Binder variants against a bacterial isoprenyl transferase

Target, a bacterial isoprenyl transferase: MEKIDKKAIPHHIAIIMDGNRRWADKRDLDANKGHEEGARNLDRIVERCKELGVKNLTVYTLSTENWRKRTTKEVAGIFDLLLRIVKEKKEDYEKEGIKLFVLGNFQAFPRRVARAISEMLKIVLKNERIKVNLALNYGGRDEIVRAIKEIIKEGVPADKVNEELVSKHLYTNGQPDPDLIIRTGGEVRLSNFLLWQLSYSELYFTDTLWPDFGPKELDRAILEYQRRQRRFGK

Starting binder: SEALKREALERLEEVAAAVKRGASLDEIEELLIAFARVWSKVKDPDVKSAMDDLFEYVRENVSDPNVYILLAYYFIYGPD

Modelled complex:
Amino acid sequence: MEKIDKKAIPHHIAIIMDGNRRWADKRDLDANKGHEEGARNLDRIVERCKELGVKNLTVYTLSTENWRKRTTKEVAGIFDLLLRIVKEKKEDYEKEGIKLFVLGNFQAFPRRVARAISEMLKIVLKNERIKVNLALNYGGRDEIVRAIKEIIKEGVPADKVNEELVSKHLYTNGQPDPDLIIRTGGEVRLSNFLLWQLSYSELYFTDTLWPDFGPKELDRAILEYQRRQRRFGK
Amino acid sequence: SEALKREALERLEEVAAAVKRGASLDEIEELLIAFARVWSKVKDPDVKSAMDDLFEYVRENVSDPNVYILLAYYFIYGPD
């Protein structure tokens, strides 16, 4: 049985967590039950990443693109879940060495939700084990447009605009680009996720729905990443 | 009560007007909070029907997804 090479762990993994609604549908459960189970699975994946030595994990939690496809009940339930997680997990994240970041315009969320997220993000860690980026109300094209507007407002001359400057104006400034992008749930596309940052990432697609994508499935994705790195290096 | 129903419809009309003129998310949310306080007390079918009409208008005519998000949240849950 092939084992993970601890010396070649991807530094930054990013995940498009697709399949929560279908997971619930298959079980005749409300869609928000699927989102709850997906949140529990994220905890398991964060823990596995810490065990393996992954330093950055980015998860596509809520895109800007699919809100209109959700019922009002589902939308409200997602925010109720976020509020519960923030209230219940705040001290646990600090204790477990998880530094949280948000990618996206979460300030446009309902005030109660945005405020709770802001307070969670203010927690200062002394013993950081992993950085976790939550993409909330995020779109890759919006991120690039935002960066361009900021660069223009700063008055930067065209001949001083380069890739490094653009990267510094993205939500992910100060972090390396993802080495590995995983999408669960069977679709083979990027769906506006990290469009700038993933330029050289290995892409891994699986039919497994997000709530079922546990540590064993993550290990398989990392093993495939390592196989590709060996071939690519030849 | 009929007084609460009239206030709920008035508050909802204020939200609709703000949405249609392209008001800021802050203004729309403030009006939605005011509406939700009355809606939590009244829960009248005519108010619900007007809410559904506004929601469909936003789905079809308003490009900013954050307006949709705010309506979806405050139509199900009150300000607290």

All structures and binding effects here were computed rather than measured, so they may be mistaken.

1. Our model suggested that D26L+A72E severely hindered recognition of the target. In the starting binder, D26's backbone hydrogen-bonded to target R111, and A72 sat against target T72 and V75. The variant could not be placed reliably, so its contacts were unknown. Burying a charge at binder position 72 was a plausible problem, but neither mutation was tested alone.

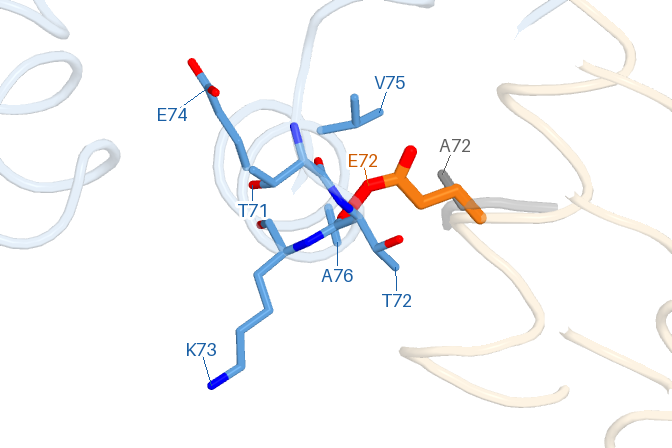
A72E with the old side chain in gray, the new one in orange and target residues T71 through A76 in blue. Dashes in these pictures mark polar contacts in a single prediction; the text follows the consensus of the predictions, so the two can differ.

2. The E30W+A72I variant's predicted affinity sank far below that of the parent, still the starting binder. W30 lay against target R111, which E30 had only grazed, and I72 kept alanine's partners, target T72 and V75. Binder D26 lost its backbone hydrogen bond to target R111. Either bulkier side chain could have disturbed the fit.

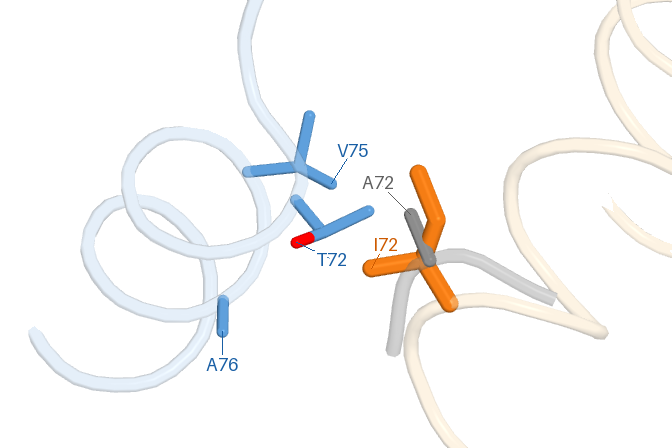
A72I beside target T72, V75 and A76.

3. When Y77L was applied, computed binding went up, and this variant became the parent. In the binder's fourth helix, Y77 had packed against target A76. Leucine kept that contact and added target D80, while binder I69 picked up target P110. The smaller aliphatic side chain may have settled more easily against the target helix.

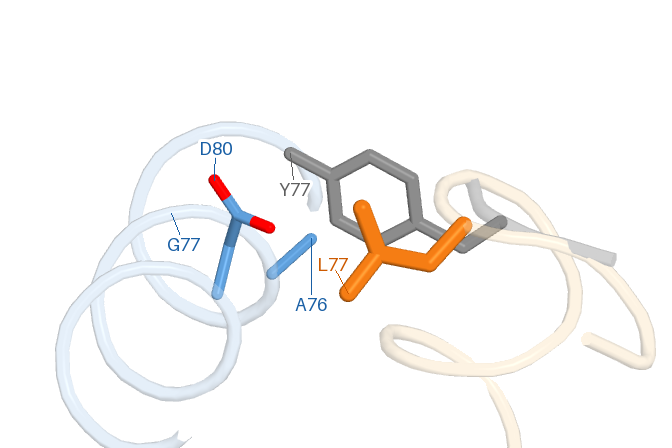
Y77L beside target A76, G77 and D80.

4. The E29A+Y73L variant showed much poorer predicted binding. E29, in the binder's second helix, had packed against target P110 and R111, holding the arginine through a salt bridge and a hydrogen bond to its backbone. A29 touched target A108 instead. At binder position 73, leucine kept target F79 and P110 but traded V113 for F109. The binder shifted, and its D26 and E30 lost their polar links to target R111, so the damage could not be assigned to one site.

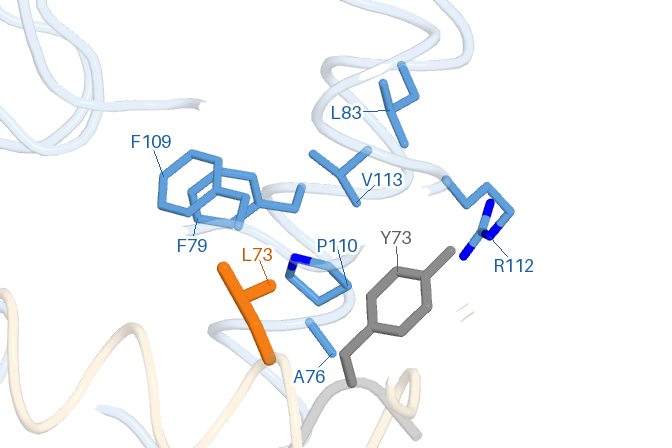
Y73L among target F79, F109, P110 and V113.

5. Our model suggested that P65I had little effect on recognition, and the parent was retained. Proline, early in the binder's fourth helix, rested against target W67, and isoleucine reached target R68 as well. Binder I69 meanwhile lost touch with target P110. The added packing apparently brought no net benefit.

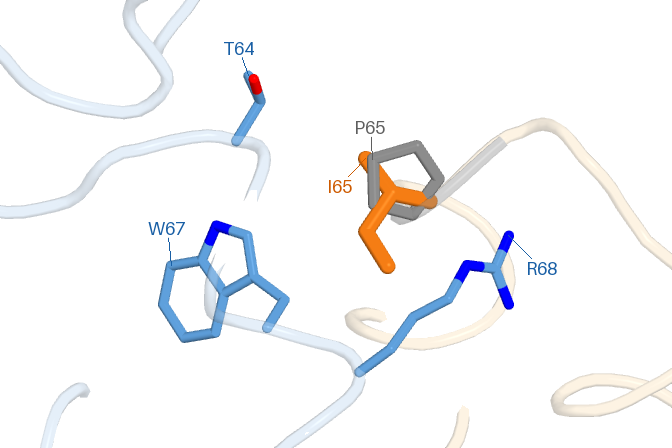
P65I near target T64, W67 and R68.

6. The D80T variant's predicted affinity stayed about level with the parent's, so it was not kept. D80, the binder's last residue, had hydrogen-bonded through its backbone to target R112, which threonine only brushed. A bond at a presumably mobile chain end may have been worth little.

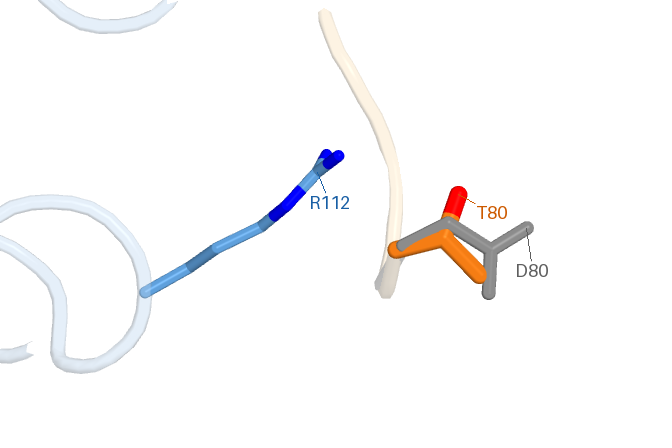
D80T next to target R112.

7. With N66V+Y73L applied, modelled binding went sharply down. Binder N66 had touched target A108 and hydrogen-bonded to N137. Valine, with no polar side-chain group, lost that bond and packed against target A108 and P110. L73 retained only target P110, giving up F79 and V113. Binder D26 and Y74 also lost contacts, and a new backbone bond from binder G78 to target R112 evidently did not compensate.

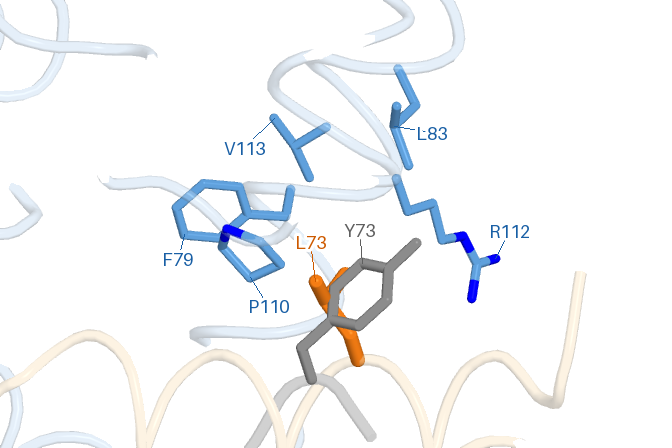
Y73L with target F79, P110, R112 and V113.

8. The E29Q+I76V variant showed essentially unchanged binding in the prediction and was set aside. Q29 lost the salt bridge to target R111 but preserved the packing on P110 and R111 and the hydrogen bond to the R111 backbone. V76 touched target T72 and A76, just as isoleucine had. This suggested that shape and hydrogen bonding mattered more than charge at binder position 29.

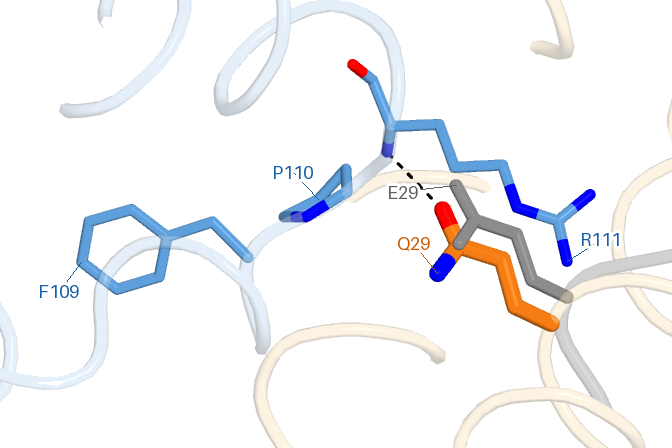
E29Q beside target F109, P110 and R111.

9. Our model suggested that Y73F greatly hindered recognition. Tyrosine had packed against target F79, P110 and V113, whereas phenylalanine met R112, V113 and A116 with the binder docked differently. Only a hydroxyl had been removed, which implied that it helped favor the parent's pose. No hydrogen bond had been seen for it, however, so the contacts did not explain why.

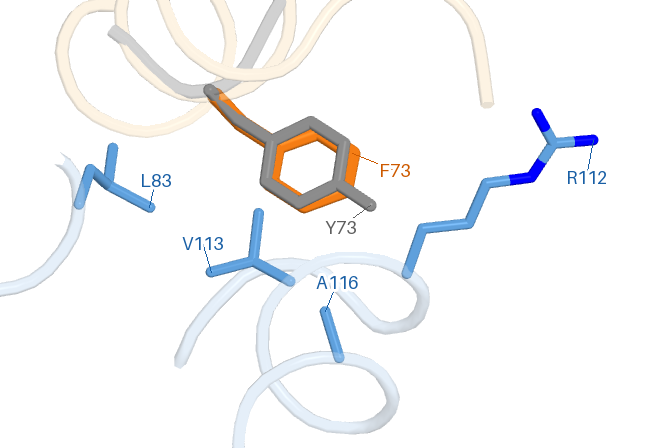
Y73F, with the old binder overlaid on the new pose, near target L83, R112, V113 and A116.

10. The E30P+R59L variant's computed affinity fell below the parent's. P30 gave up glutamate's salt bridge to target R111, and proline may also have strained the second helix. In the binder's third helix, R59 had packed against target R68 and hydrogen-bonded with it, but leucine kept only the packing. Either loss could have contributed.

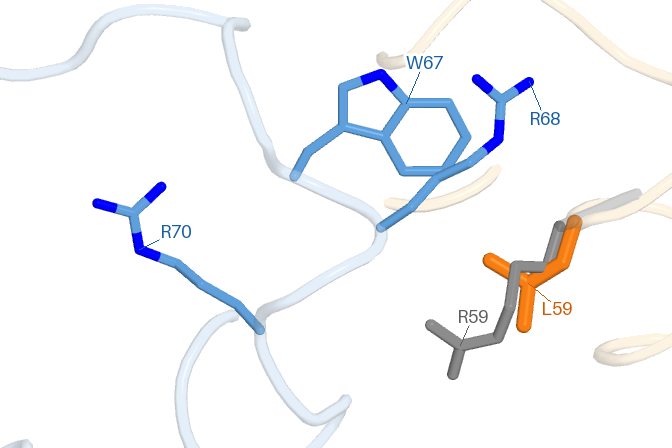
R59L near target W67, R68 and R70.

11. When D64E was applied, predicted binding stayed flat, and the parent stood. D64, in the loop before the binder's fourth helix, only skimmed target R68, and glutamate found no lasting partner. Keeping the same charge at such a peripheral position probably changed little.

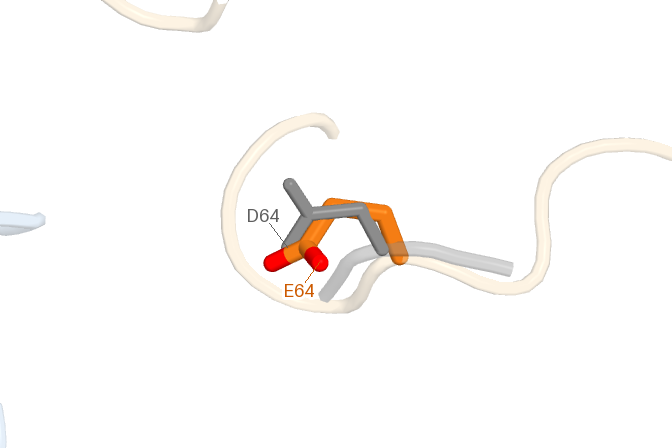
D64E, with no target residue close enough to be drawn.

12. The R59E variant showed poorer modelled binding. An acid near target R68 might have looked attractive, but glutamate hardly reached it. The packing and hydrogen bonds of binder R59 disappeared, and binder Y68 also lost contact with target R68. Arginine's reach and ability to donate a hydrogen bond to the target backbone seemed more useful than an opposite charge.

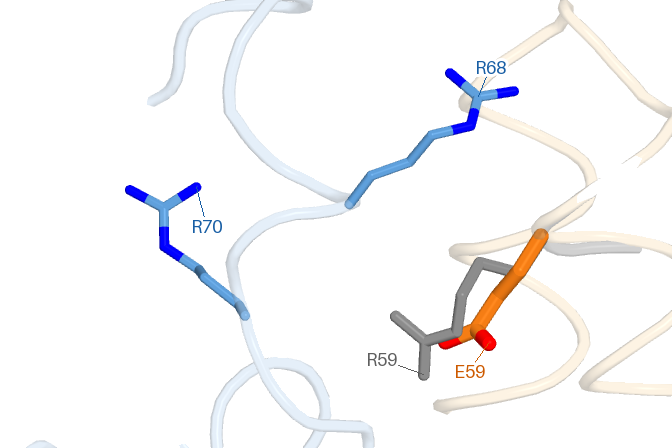
R59E near target R68 and R70.

13. Our model suggested that E29Y strongly hindered recognition. Tyrosine still leaned on target R111 but lost the salt bridge, the hydrogen bond to its backbone and the contact with target P110. Binder D26 lost its bond to R111 too. Since glutamine had been tolerated, the likelier cause was lost hydrogen bonding and a poorly fitting ring rather than the missing charge.

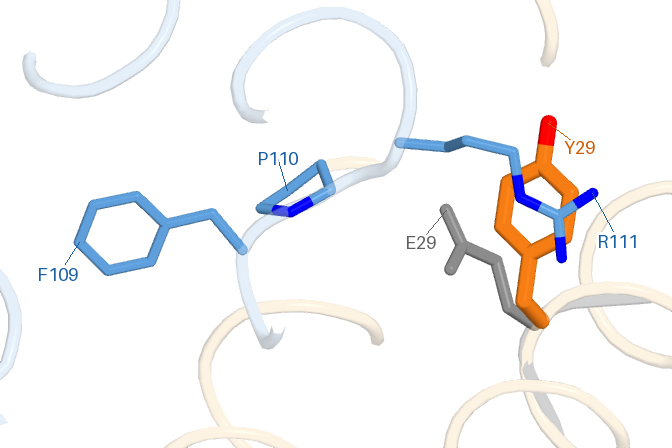
E29Y beside target F109, P110 and R111.

14. The Y74I variant's expected affinity dropped below the parent's. Y74, in the binder's fourth helix, had rested on target P110, while the shorter isoleucine made no consistent target contact. The salt bridge from binder E30 to target R111 also went, as did binder I69's contact with P110. Aromatic rings often pack well against proline, and this one may have steadied the binder on that target loop.

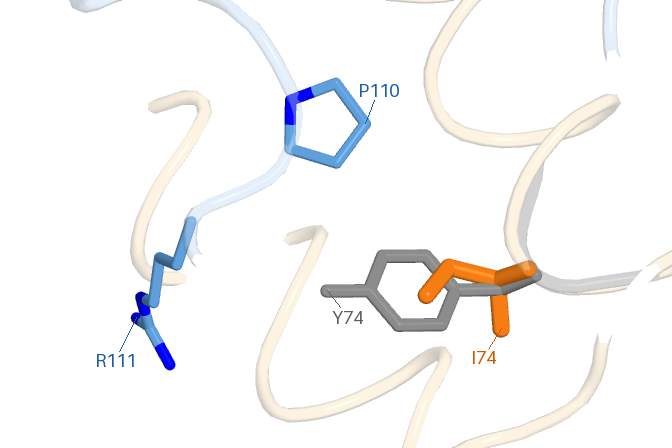
Y74I next to target P110 and R111.

15. With I69W applied, predicted binding went up, making Y77L+I69W the parent. Isoleucine, in the binder's fourth helix, had touched target W67, F79 and P110. Tryptophan kept W67 and F79, exchanged P110 for V75 and F109, and hydrogen-bonded to target N137. A large ring probably filled this hydrophobic, largely aromatic pocket more completely.

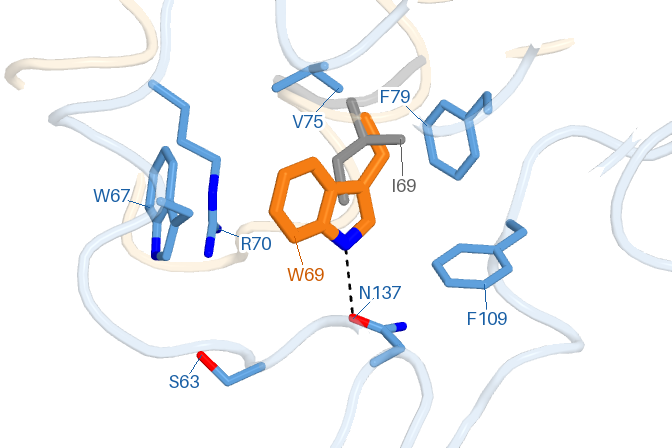
I69W among target W67, V75, F79, F109 and N137.

16. The Y73I variant showed far poorer computed binding than the new parent. Isoleucine held on to target F79 and P110 but missed V113, although binder G78 gained a backbone hydrogen bond to target R112. Taken with the leucine and phenylalanine variants, this suggested that hydrophobicity was not enough and that the site preferred the whole tyrosine, hydroxyl included.

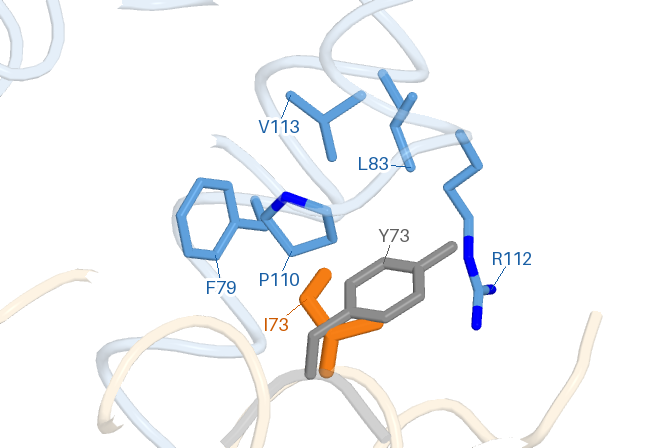
Y73I with target F79, P110, R112 and V113.

17. Our model suggested that F55A+W69Y enhanced recognition, and both mutations were carried forward. Y69 kept tryptophan's packing against target W67, V75, F79 and F109 without the hydrogen bond to N137, so that bond appeared dispensable. In the binder's third helix, A55 largely withdrew from target T72, while binder Y68 gained a hydrogen bond to that threonine's backbone. Trimming either side chain may have let the fourth helix seat better, but neither was tested separately.

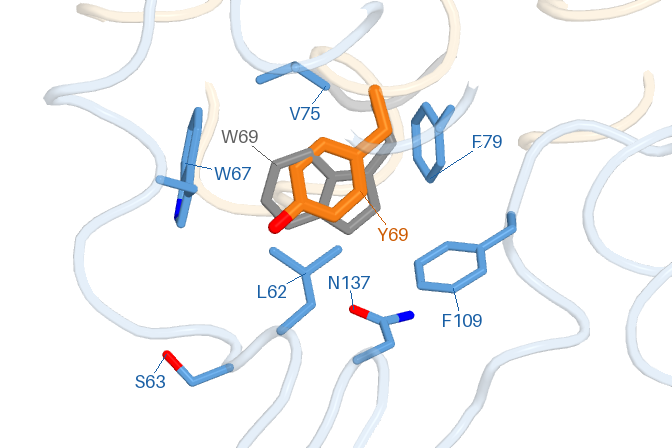
W69Y among target W67, V75, F79, F109 and N137.

18. The S63Y variant's predicted affinity remained about level with the parent's, and the mutation was left out. From this binder loop position, serine and tyrosine alike made only glancing contact with target W67 and R68. The added ring apparently found nothing to settle against.

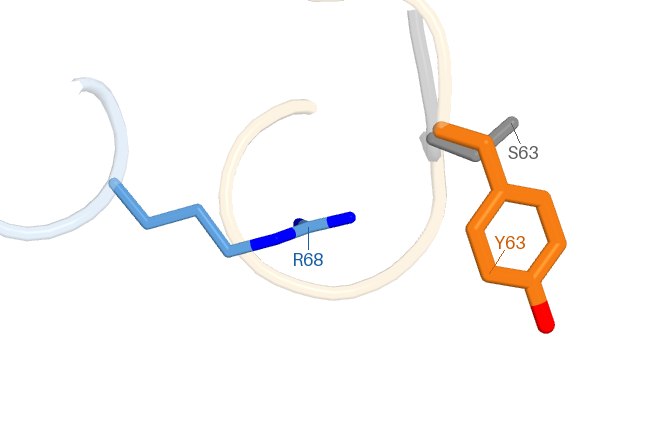
S63Y near target R68.

The best design overall was variant 17, which carried F55A+I69Y+Y77L relative to the starting binder. It was predicted to bind far better than the start, with a confidently modelled interface.

Final binder: SEALKREALERLEEVAAAVKRGASLDEIEELLIAFARVWSKVKDPDVKSAMDDLAEYVRENVSDPNVYYLLAYYFILGPD

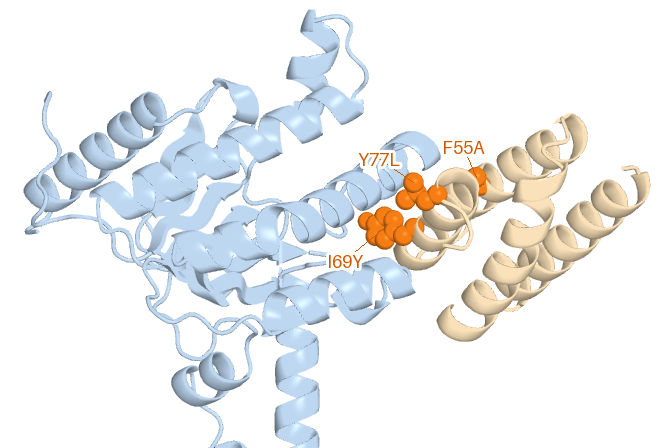
The final complex, with the target in pale blue, the binder in pale orange and the side chains that differ from the start as orange spheres.

For this target, the predictions favored a largely hydrophobic face on the binder's fourth helix. Position 69 did best with a large aromatic, tyrosine or tryptophan, against target W67, V75, F79 and F109. Position 73 called for tyrosine against target F79, P110 and V113. Tyrosine also beat isoleucine at 74, while leucine beat tyrosine at 77, beside target A76 and D80. Binder Y68, never mutated, packed along target W67, T71, T72 and V75 and hydrogen-bonded to the target backbone. Alanine looked safest at binder position 72 and sufficed at 55, though both were changed only in paired mutations.

Around that core, the predictions favored polar side chains able to reach the target backbone: glutamate or glutamine at binder position 29 for target R111, and arginine at 59 for target R68. Binder D26 and E30 added salt bridges to R111 in the final model. The changes to avoid were replacing binder Y73, even with phenylalanine, putting tyrosine at 29 or an acid at 59, and probably adding bulk or charge at 72. The mutations tried at binder positions 63, 64, 65 and 80 made little predicted difference.